# Designing a minibinder against the putative N-acetyltransferase YsnE

A loop arginine, with a long flexible stem and a positively charged tip, marks this site on the putative N-acetyltransferase YsnE from Rhodobacterales.

Target sequence: MSYEISFVSTVANLVEFESLLFEYYSDVLQTAAAAGLPKLAPEDLVRSSLENLDQMLPPDGRLVLAQSENGRLLGCATLRRIRPDAAEMKRMFVRPEARRMGMARRLFEMRLEEAKRMGCTAVYADTVKGNRPMLSMYEKFGFQYIDRYPENANPIEFEPYLVYLEYRFEGRDSSS

Starting binder, 71 residues: NFEDFDFKSDEELKDYLKKLSVDEIKELYEYLHENKELYGLSDDELFELFDKMDPILKEIYPEEFEEIYYN

Predicted complex (target, then binder):
Amino acid sequence: MSYEISFVSTVANLVEFESLLFEYYSDVLQTAAAAGLPKLAPEDLVRSSLENLDQMLPPDGRLVLAQSENGRLLGCATLRRIRPDAAEMKRMFVRPEARRMGMARRLFEMRLEEAKRMGCTAVYADTVKGNRPMLSMYEKFGFQYIDRYPENANPIEFEPYLVYLEYRFEGRDSSS
Amino acid sequence: NFEDFDFKSDEELKDYLKKLSVDEIKELYEYLHENKELYGLSDDELFELFDKMDPILKEIYPEEFEEIYYN
């Protein structure tokens, strides 16, 4: 399967992106329900994301899309500046047909490189307890488990069902 | 590296995969995807190979299979 992964400045096909987000939220909410989170509707999370699409795009947001040659979206990931010196990773998803190809790893790498280019010293993330694919990736890339960070937008009552993570660029070369 | 990856039976494939760590299996999937032309595989044949590997890996690494698959 041939595909391209890139940061985008606009979402050319909103219908296809909405479909991708629906699969993502449907998948993550199943994991959340297994962890004990109250049931949420994926449609509501998709709508909220699309209403705030500008937060996923420049100047403060970054959206990575993986596309097949026929224009089907295969995966996505977001990065957003949450402080002058810090960014947040969210909404990483790879469609089943694009798994087992290293796409998830590339989406992580691209976002860490971009956060460094943006002048960030730290990157933050959250995910649902028991989300092994995401937790394994965070651990492999050197993220550390932390208490809830203040900029996290999830309701406080969700805290028992989530884990929070931080990556710091400290200890890397000083060329920035 | 995985240049010696070759097998004629499911038993040979299973024996090969049993020797690999979780991280090496993730690397093997990526290597096969990047180098499918060296093995003379079309995209369809590559996915057939992956579909053959999945149940073997789920048996070897039942707790880690979802993180392997998602990569």

That arginine is target R100, and the starting binder meets it with helices 2, 3 and 4. The structures and binding effects described here, however plausible, are computed rather than measured. Each variant is made from, and compared with, the best design so far, called the reference. Substitutions always refer to the binder.

## 1. E30I and H33Y

Would you expect E30I with H33Y to destabilise the binder–target complex?

Prediction: No, the complex is likely stabilised, and this variant becomes the reference. In binder helix 2, Y33 keeps histidine's hydrogen bond to the target M1 backbone and its contact with target M101, while the larger ring also reaches target Y3. Binder I30 still rests against target G102, and the salt bridge to target R105 passes from binder E30 to E27. Adding nonpolar surface while retaining a charge pair may explain the gain, though neither substitution is tested alone.

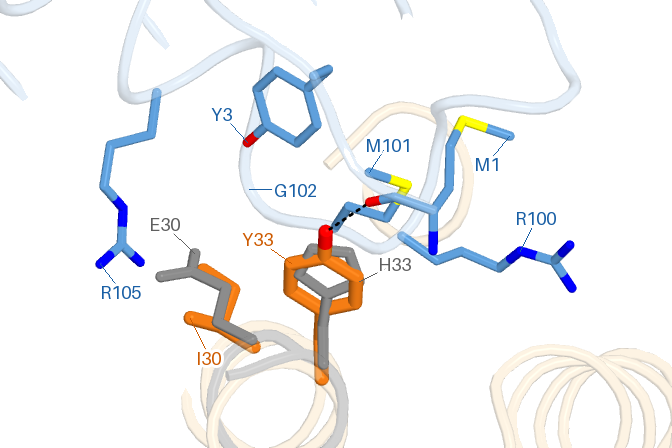
H33Y and E30I near target M1, Y3, M101, G102 and R105, with old side chains gray, new ones orange and target residues blue. Only one of the repeated predictions is pictured each time, with dashes for its possible hydrogen bonds; a bond that most other predictions lack is treated as absent in the text.

## 2. Y33E, F47E, Y69K and N71Q

Do Y33E, F47E, Y69K and N71Q impair binding to the target?

Prediction: Yes, modelled binding is severely impaired, and no reliable pose emerges. In the reference, binder Y33 and F47 lie against target M101, Y69 lies against target R99 and R100, and N71 makes backbone hydrogen bonds with the same loop. Exchanging three rings for charged chains probably strips away useful packing.

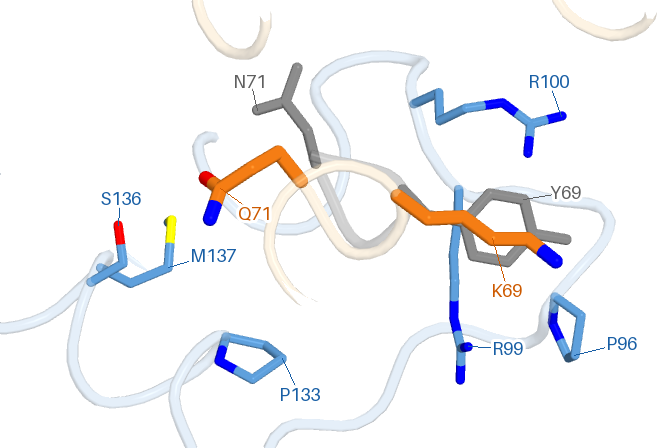
N71Q and Y69K with target P96, R99, R100 and P133.

## 3. D23Y, Y33V, D54W and Y70Q

Could you tell me whether D23Y, Y33V, D54W and Y70Q tend to improve or spoil binding?

Prediction: They likely spoil it badly, leaving the binder's placement uncertain. Tryptophan cannot reproduce binder D54's salt bridge with target R100. Valine lacks the reach and hydroxyl of binder Y33, and glutamine lacks the ring that binder Y70 sets among target V94, R99, A104 and P133. Any of these losses could contribute.

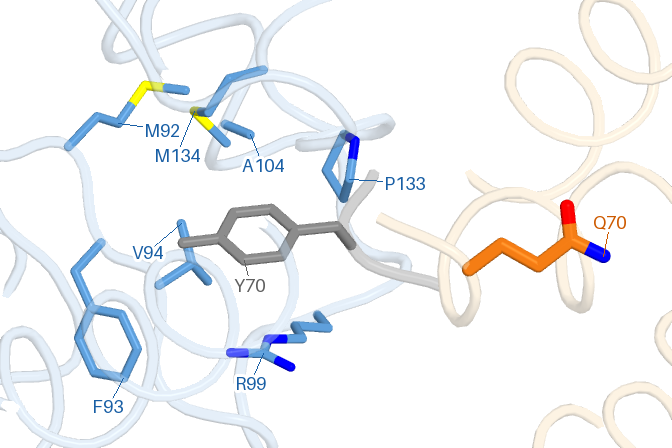
Y70Q overlaid on the reference pose, among target V94, R99, A104 and P133.

## 4. Y29E and E63D

Would you expect Y29E with E63D to destabilise the complex?

Prediction: No, it is likely stabilised, and both substitutions carry forward. Binder E29, in helix 2, lies along target R100 as tyrosine did and adds a salt bridge, so glutamate plausibly suits both the arginine's stem and its tip. In helix 4, D63 gains a backbone hydrogen bond to target R132, which E63 only grazed, so the credit may be shared.

Elsewhere, binder E66 gains contact with target P133. Binder F47 leaves target M101, and target R100 loses its salt bridge with binder D51 and its packing with binder D54.

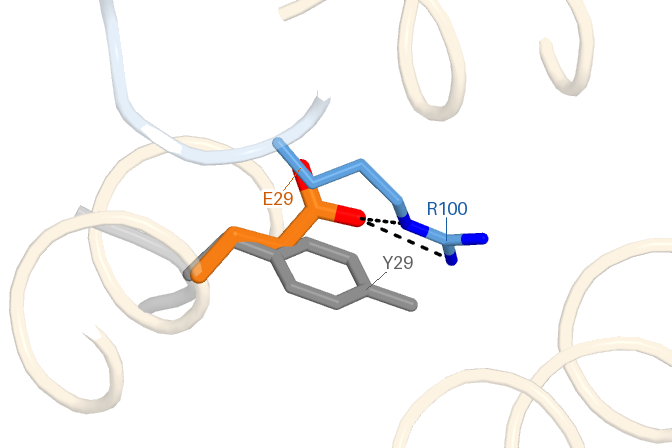
Y29E beside target R100.

## 5. Y33E, Y69K, Y70K and N71Q

Do Y33E, Y69K, Y70K and N71Q impair binding?

Prediction: Yes, expected binding falls sharply, with no dependable pose. Three interface tyrosines disappear together. Among them, binder Y70 hydrogen-bonds to the target V94 backbone in a largely nonpolar patch that now includes target M134, probably a poor home for lysine's charge.

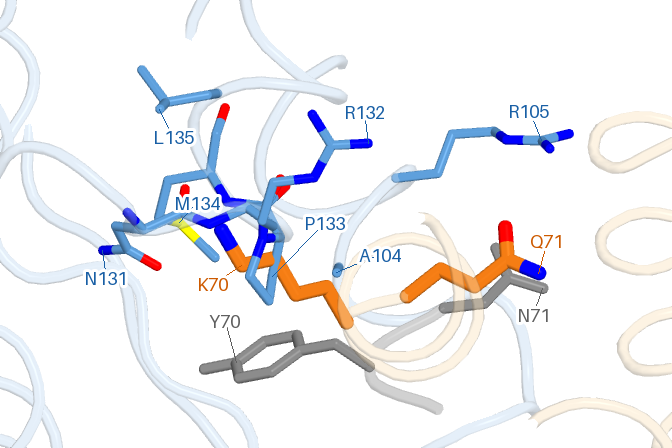
Y70K and N71Q overlaid on the reference pose, near target A104, R105, P133 and M134.

## 6. E27D and E29L

Do E27D and E29L tend to improve or spoil binding?

Prediction: They likely spoil it greatly. Binder D27 retains the salt bridge to target R105, whereas L29 touches target R100 but cannot pair with its charge. That missing pair is a plausible cause, although binder E66 also loses target P133. Contacts regained by binder F47 and Y69 do not appear to compensate.

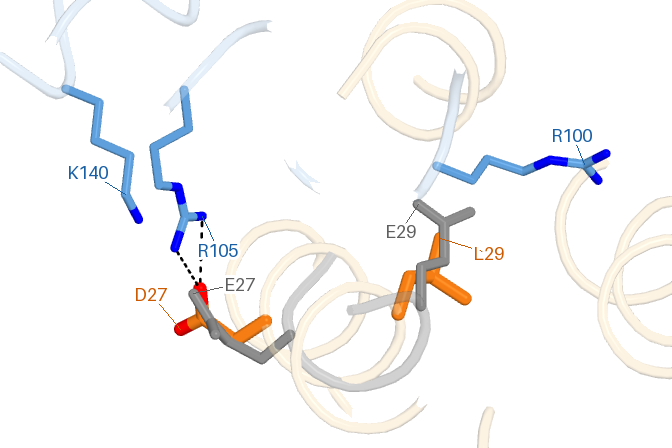
E29L and E27D with target R100, R105 and K140.

## 7. Y33N and I68E

Would you expect Y33N with I68E to destabilise the complex?

Prediction: Yes, it is likely much less stable, and its geometry is unresolved. Asparagine is probably too short to span the target M1 backbone and M101 as binder Y33 does. Binder I68 only brushes target R100, but a charge there might disturb the packing of helix 4 itself.

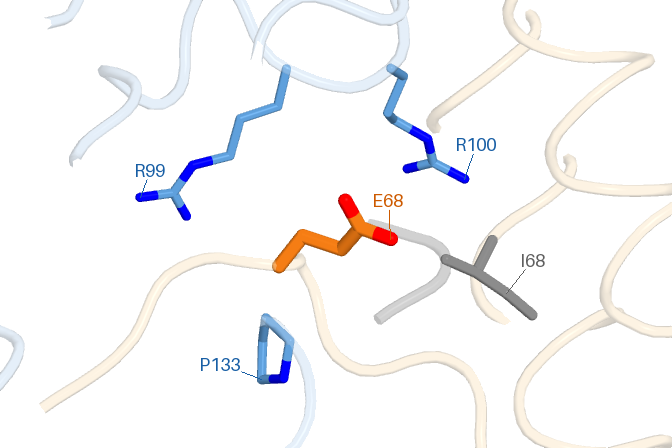
I68E overlaid on the reference pose, near target R99, R100 and P133.

## 8. F50M, D63S, E64D and Y69F

Do F50M, D63S, E64D and Y69F impair binding?

Prediction: Yes, computed binding is far poorer, without a trustworthy pose. In the reference, binder F50 and Y69 both press against target R100, while D63 and E64 sit near target R132. The substitutions look mild, but together they remove a ring, a charge and a hydroxyl, whose effects cannot be separated.

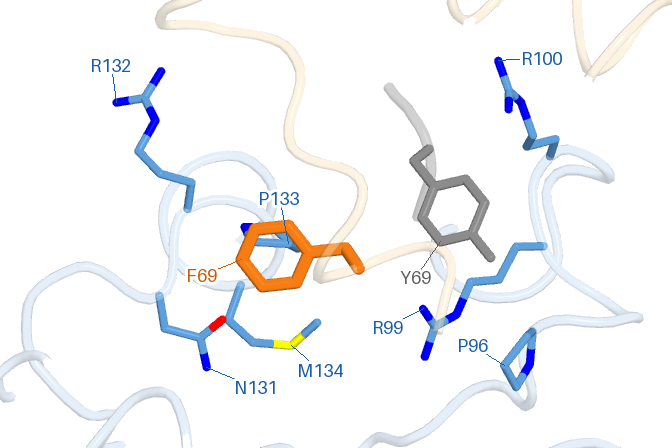
Y69F overlaid on the reference pose, near target P96, R99, R100 and P133.

## 9. E29N and Y69R

Could you say whether E29N and Y69R tend to improve or spoil binding?

Prediction: They likely spoil it severely, and the binder finds no convincing position. Asparagine removes binder E29's charge pairing with target R100, while arginine replaces a ring lying against target R99 and R100. Both make the binder more positive beside a positive loop, which probably costs attraction.

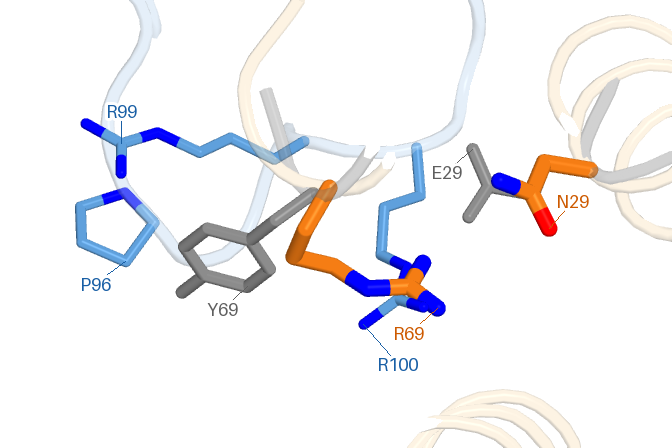
Y69R and E29N overlaid on the reference pose, with target P96, R99 and R100.

## 10. D63N and E67M

Would you expect D63N with E67M to destabilise the complex?

Prediction: Yes, probably by a wide margin, with no clear arrangement remaining. In the reference, binder D63 has a backbone hydrogen bond to target R132, and E67 forms a salt bridge with that arginine while touching target S136. Neutralising both acids may loosen helix 4 from this region.

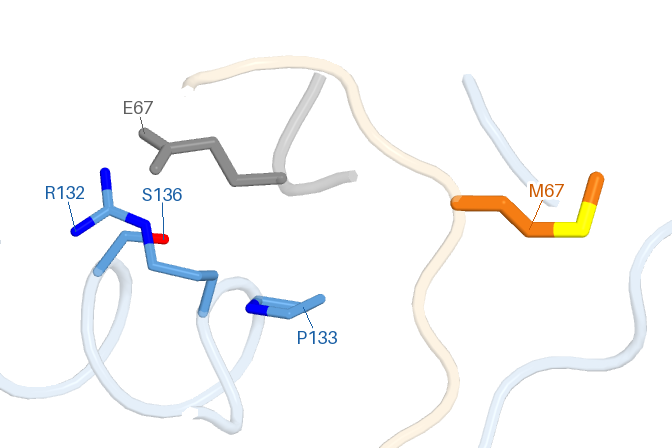
E67M overlaid on the reference pose, beside target R132, P133 and S136.

## 11. Y69W and Y70Q

Do Y69W and Y70Q impair binding?

Prediction: Yes, modelled binding is heavily impaired. Binder W69 keeps target R99 and R100 and adds P96. Binder Q70, however, loses the backbone hydrogen bond to target V94 and the packing against target V94, A104 and M134, and binder N71 loses its bond to target M101. Despite new contacts from binder K26, F47 and E67, vacating the tyrosine's patch seems costly, though tryptophan may share the blame.

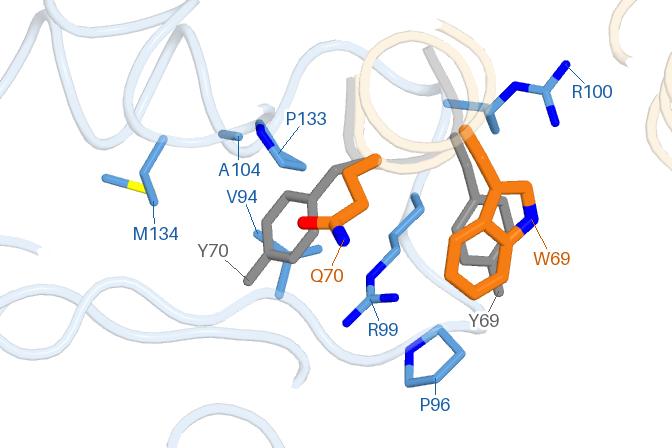
Y70Q and Y69W among target V94, P96, R99, R100, A104 and M134.

## 12. F65L and E67Q

Do F65L and E67Q tend to improve or spoil binding?

Prediction: They likely spoil it badly, leaving the pose in doubt. Glutamine resembles binder E67 in shape but lacks the charge that pairs with target R132. Binder F65 scarcely meets target R100, so any cost of losing its ring may arise within the binder.

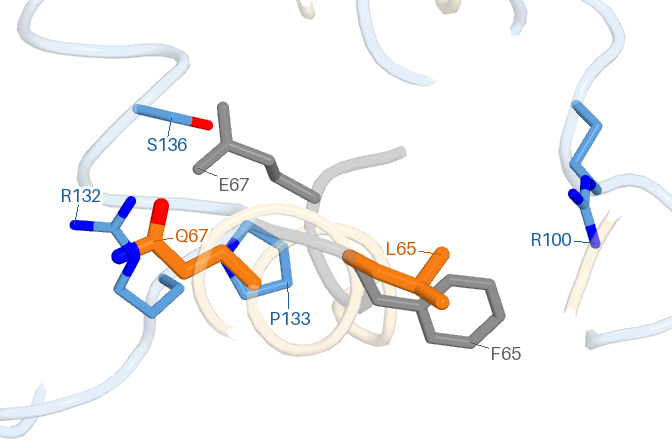
E67Q and F65L overlaid on the reference pose, with target R100, R132 and S136.

## 13. K26Y, F50Q, E67T and Y70V

Would you expect K26Y, F50Q, E67T and Y70V to destabilise the complex?

Prediction: Yes, it is likely strongly destabilised, with no settled pose. Binder K26 only skims target S136, but the other substitutions remove a ring against target R100, the acid paired with target R132 and the tyrosine bonded to target V94. Valine is nonpolar, yet probably too small to stand in for that tyrosine.

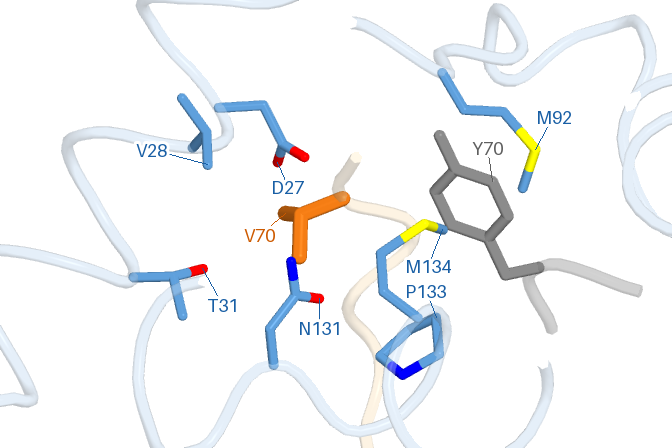
Y70V overlaid on the reference pose, with target M92, N131, P133 and M134.

## 14. E27D and D43Q

Do E27D and D43Q impair binding?

Prediction: No; expected binding is about the same, and the reference stays unchanged. Binder D27 still pairs with target R105. In helix 3, Q43 keeps the hydrogen bond to the target M1 backbone and adds packing there, while F47 regains target M101, without a net benefit. The apparent tolerance of E27D points to E29L as the main problem in variant 6.

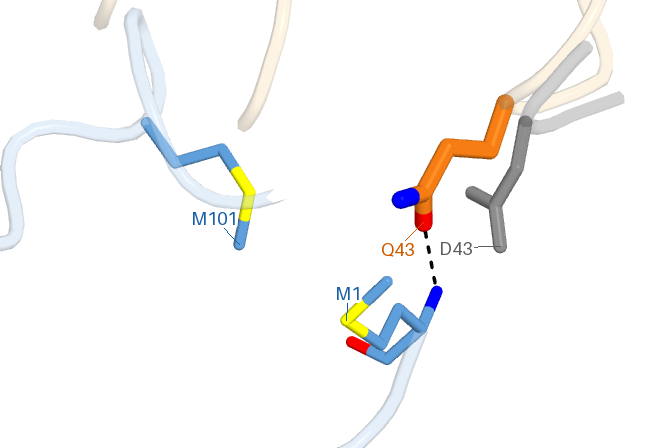
D43Q beside target M1 and M101.

## 15. D23Q and E67Y

Could you tell me whether D23Q and E67Y tend to improve or spoil binding?

Prediction: They likely spoil it greatly, and the binder cannot be placed reliably. Binder D23 pairs with target K140 in the reference, and binder E67 with target R132. Both replacements can form hydrogen bonds, but these probably cannot make up for the lost charges.

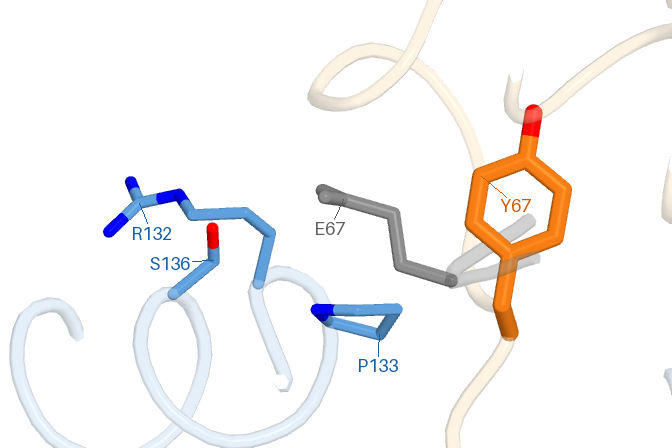
E67Y with target R132, P133 and S136.

## 16. D6N, E45K, F47K and F65Y

Would you expect D6N, E45K, F47K and F65Y to destabilise the complex?

Prediction: No, it is likely stabilised, and all four enter the reference. Binder position 6, in a loop, and positions 45 and 47, in helix 3, have no persistent target contact before or after. Binder Y65 only grazes target R100, as phenylalanine did. Binder E67 gains packing against target R132, but the contacts do not otherwise explain the improvement.

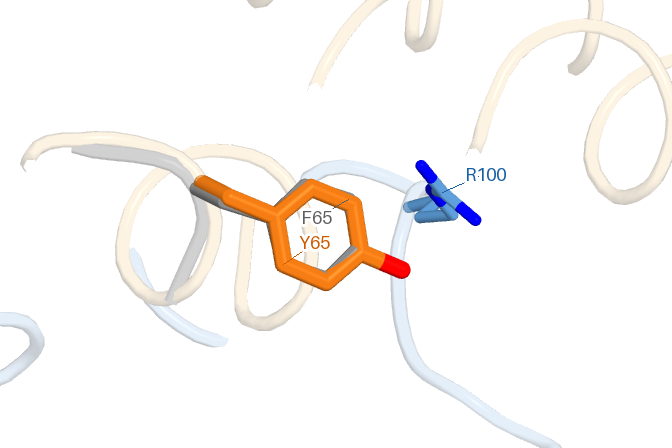
F65Y near target R100.

## 17. E27N and Y65N

Do E27N and Y65N impair binding?

Prediction: Yes, computed binding is far worse, and no credible pose remains. Unlike aspartate, asparagine at binder position 27 cannot sustain the salt bridge to target R105. Binder position 65 also loses its ring, as in variant 12, so either substitution could be responsible.

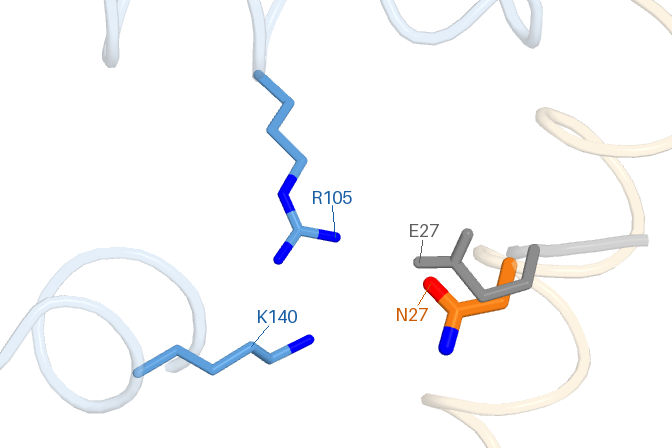
E27N with target R105 and K140.

## What does this target want from a binder?

Variant 16 is the best design overall and is predicted to bind far better than the start. It carries D6N, Y29E, E30I, H33Y, E45K, F47K, E63D and F65Y.

Final sequence: NFEDFNFKSDEELKDYLKKLSVDEIKELEIYLYENKELYGLSDDKLKELFDKMDPILKEIYPDEYEEIYYN

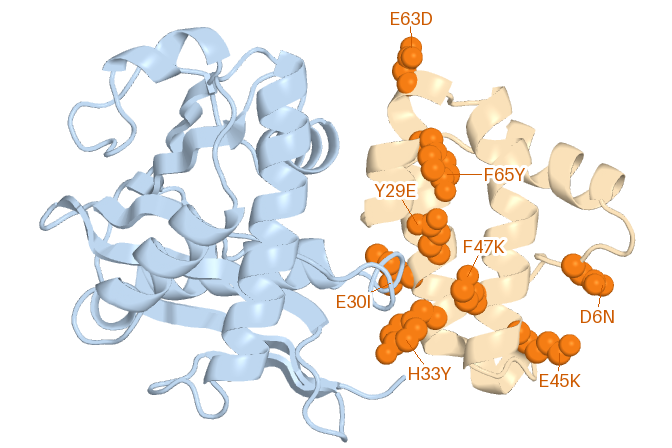
The whole final complex, with the target pale blue, the binder pale orange and side chains that differ from the start as orange spheres.

The predictions favor acids facing the target's basic residues: binder E29 and D54 at target R100, D23 at target K140, E67 at target R132, and glutamate or aspartate at position 27 opposite target R105.

They also favor aromatic packing. Binder F50 and Y69 lie against target R100, while Y33 and Y70 combine packing with hydrogen bonds to the backbones of target M1 and V94, respectively. Binder I30 covers target G102, D43 bonds to target M1, and the N71 backbone pairs with target R100 through G102.

The changes to avoid are neutralising those acids and replacing the interface rings with small or charged side chains. An aromatic residue at binder position 65 may also be worth keeping, despite its slight contact. Because every variant combines substitutions, these preferences remain inferences about any single position.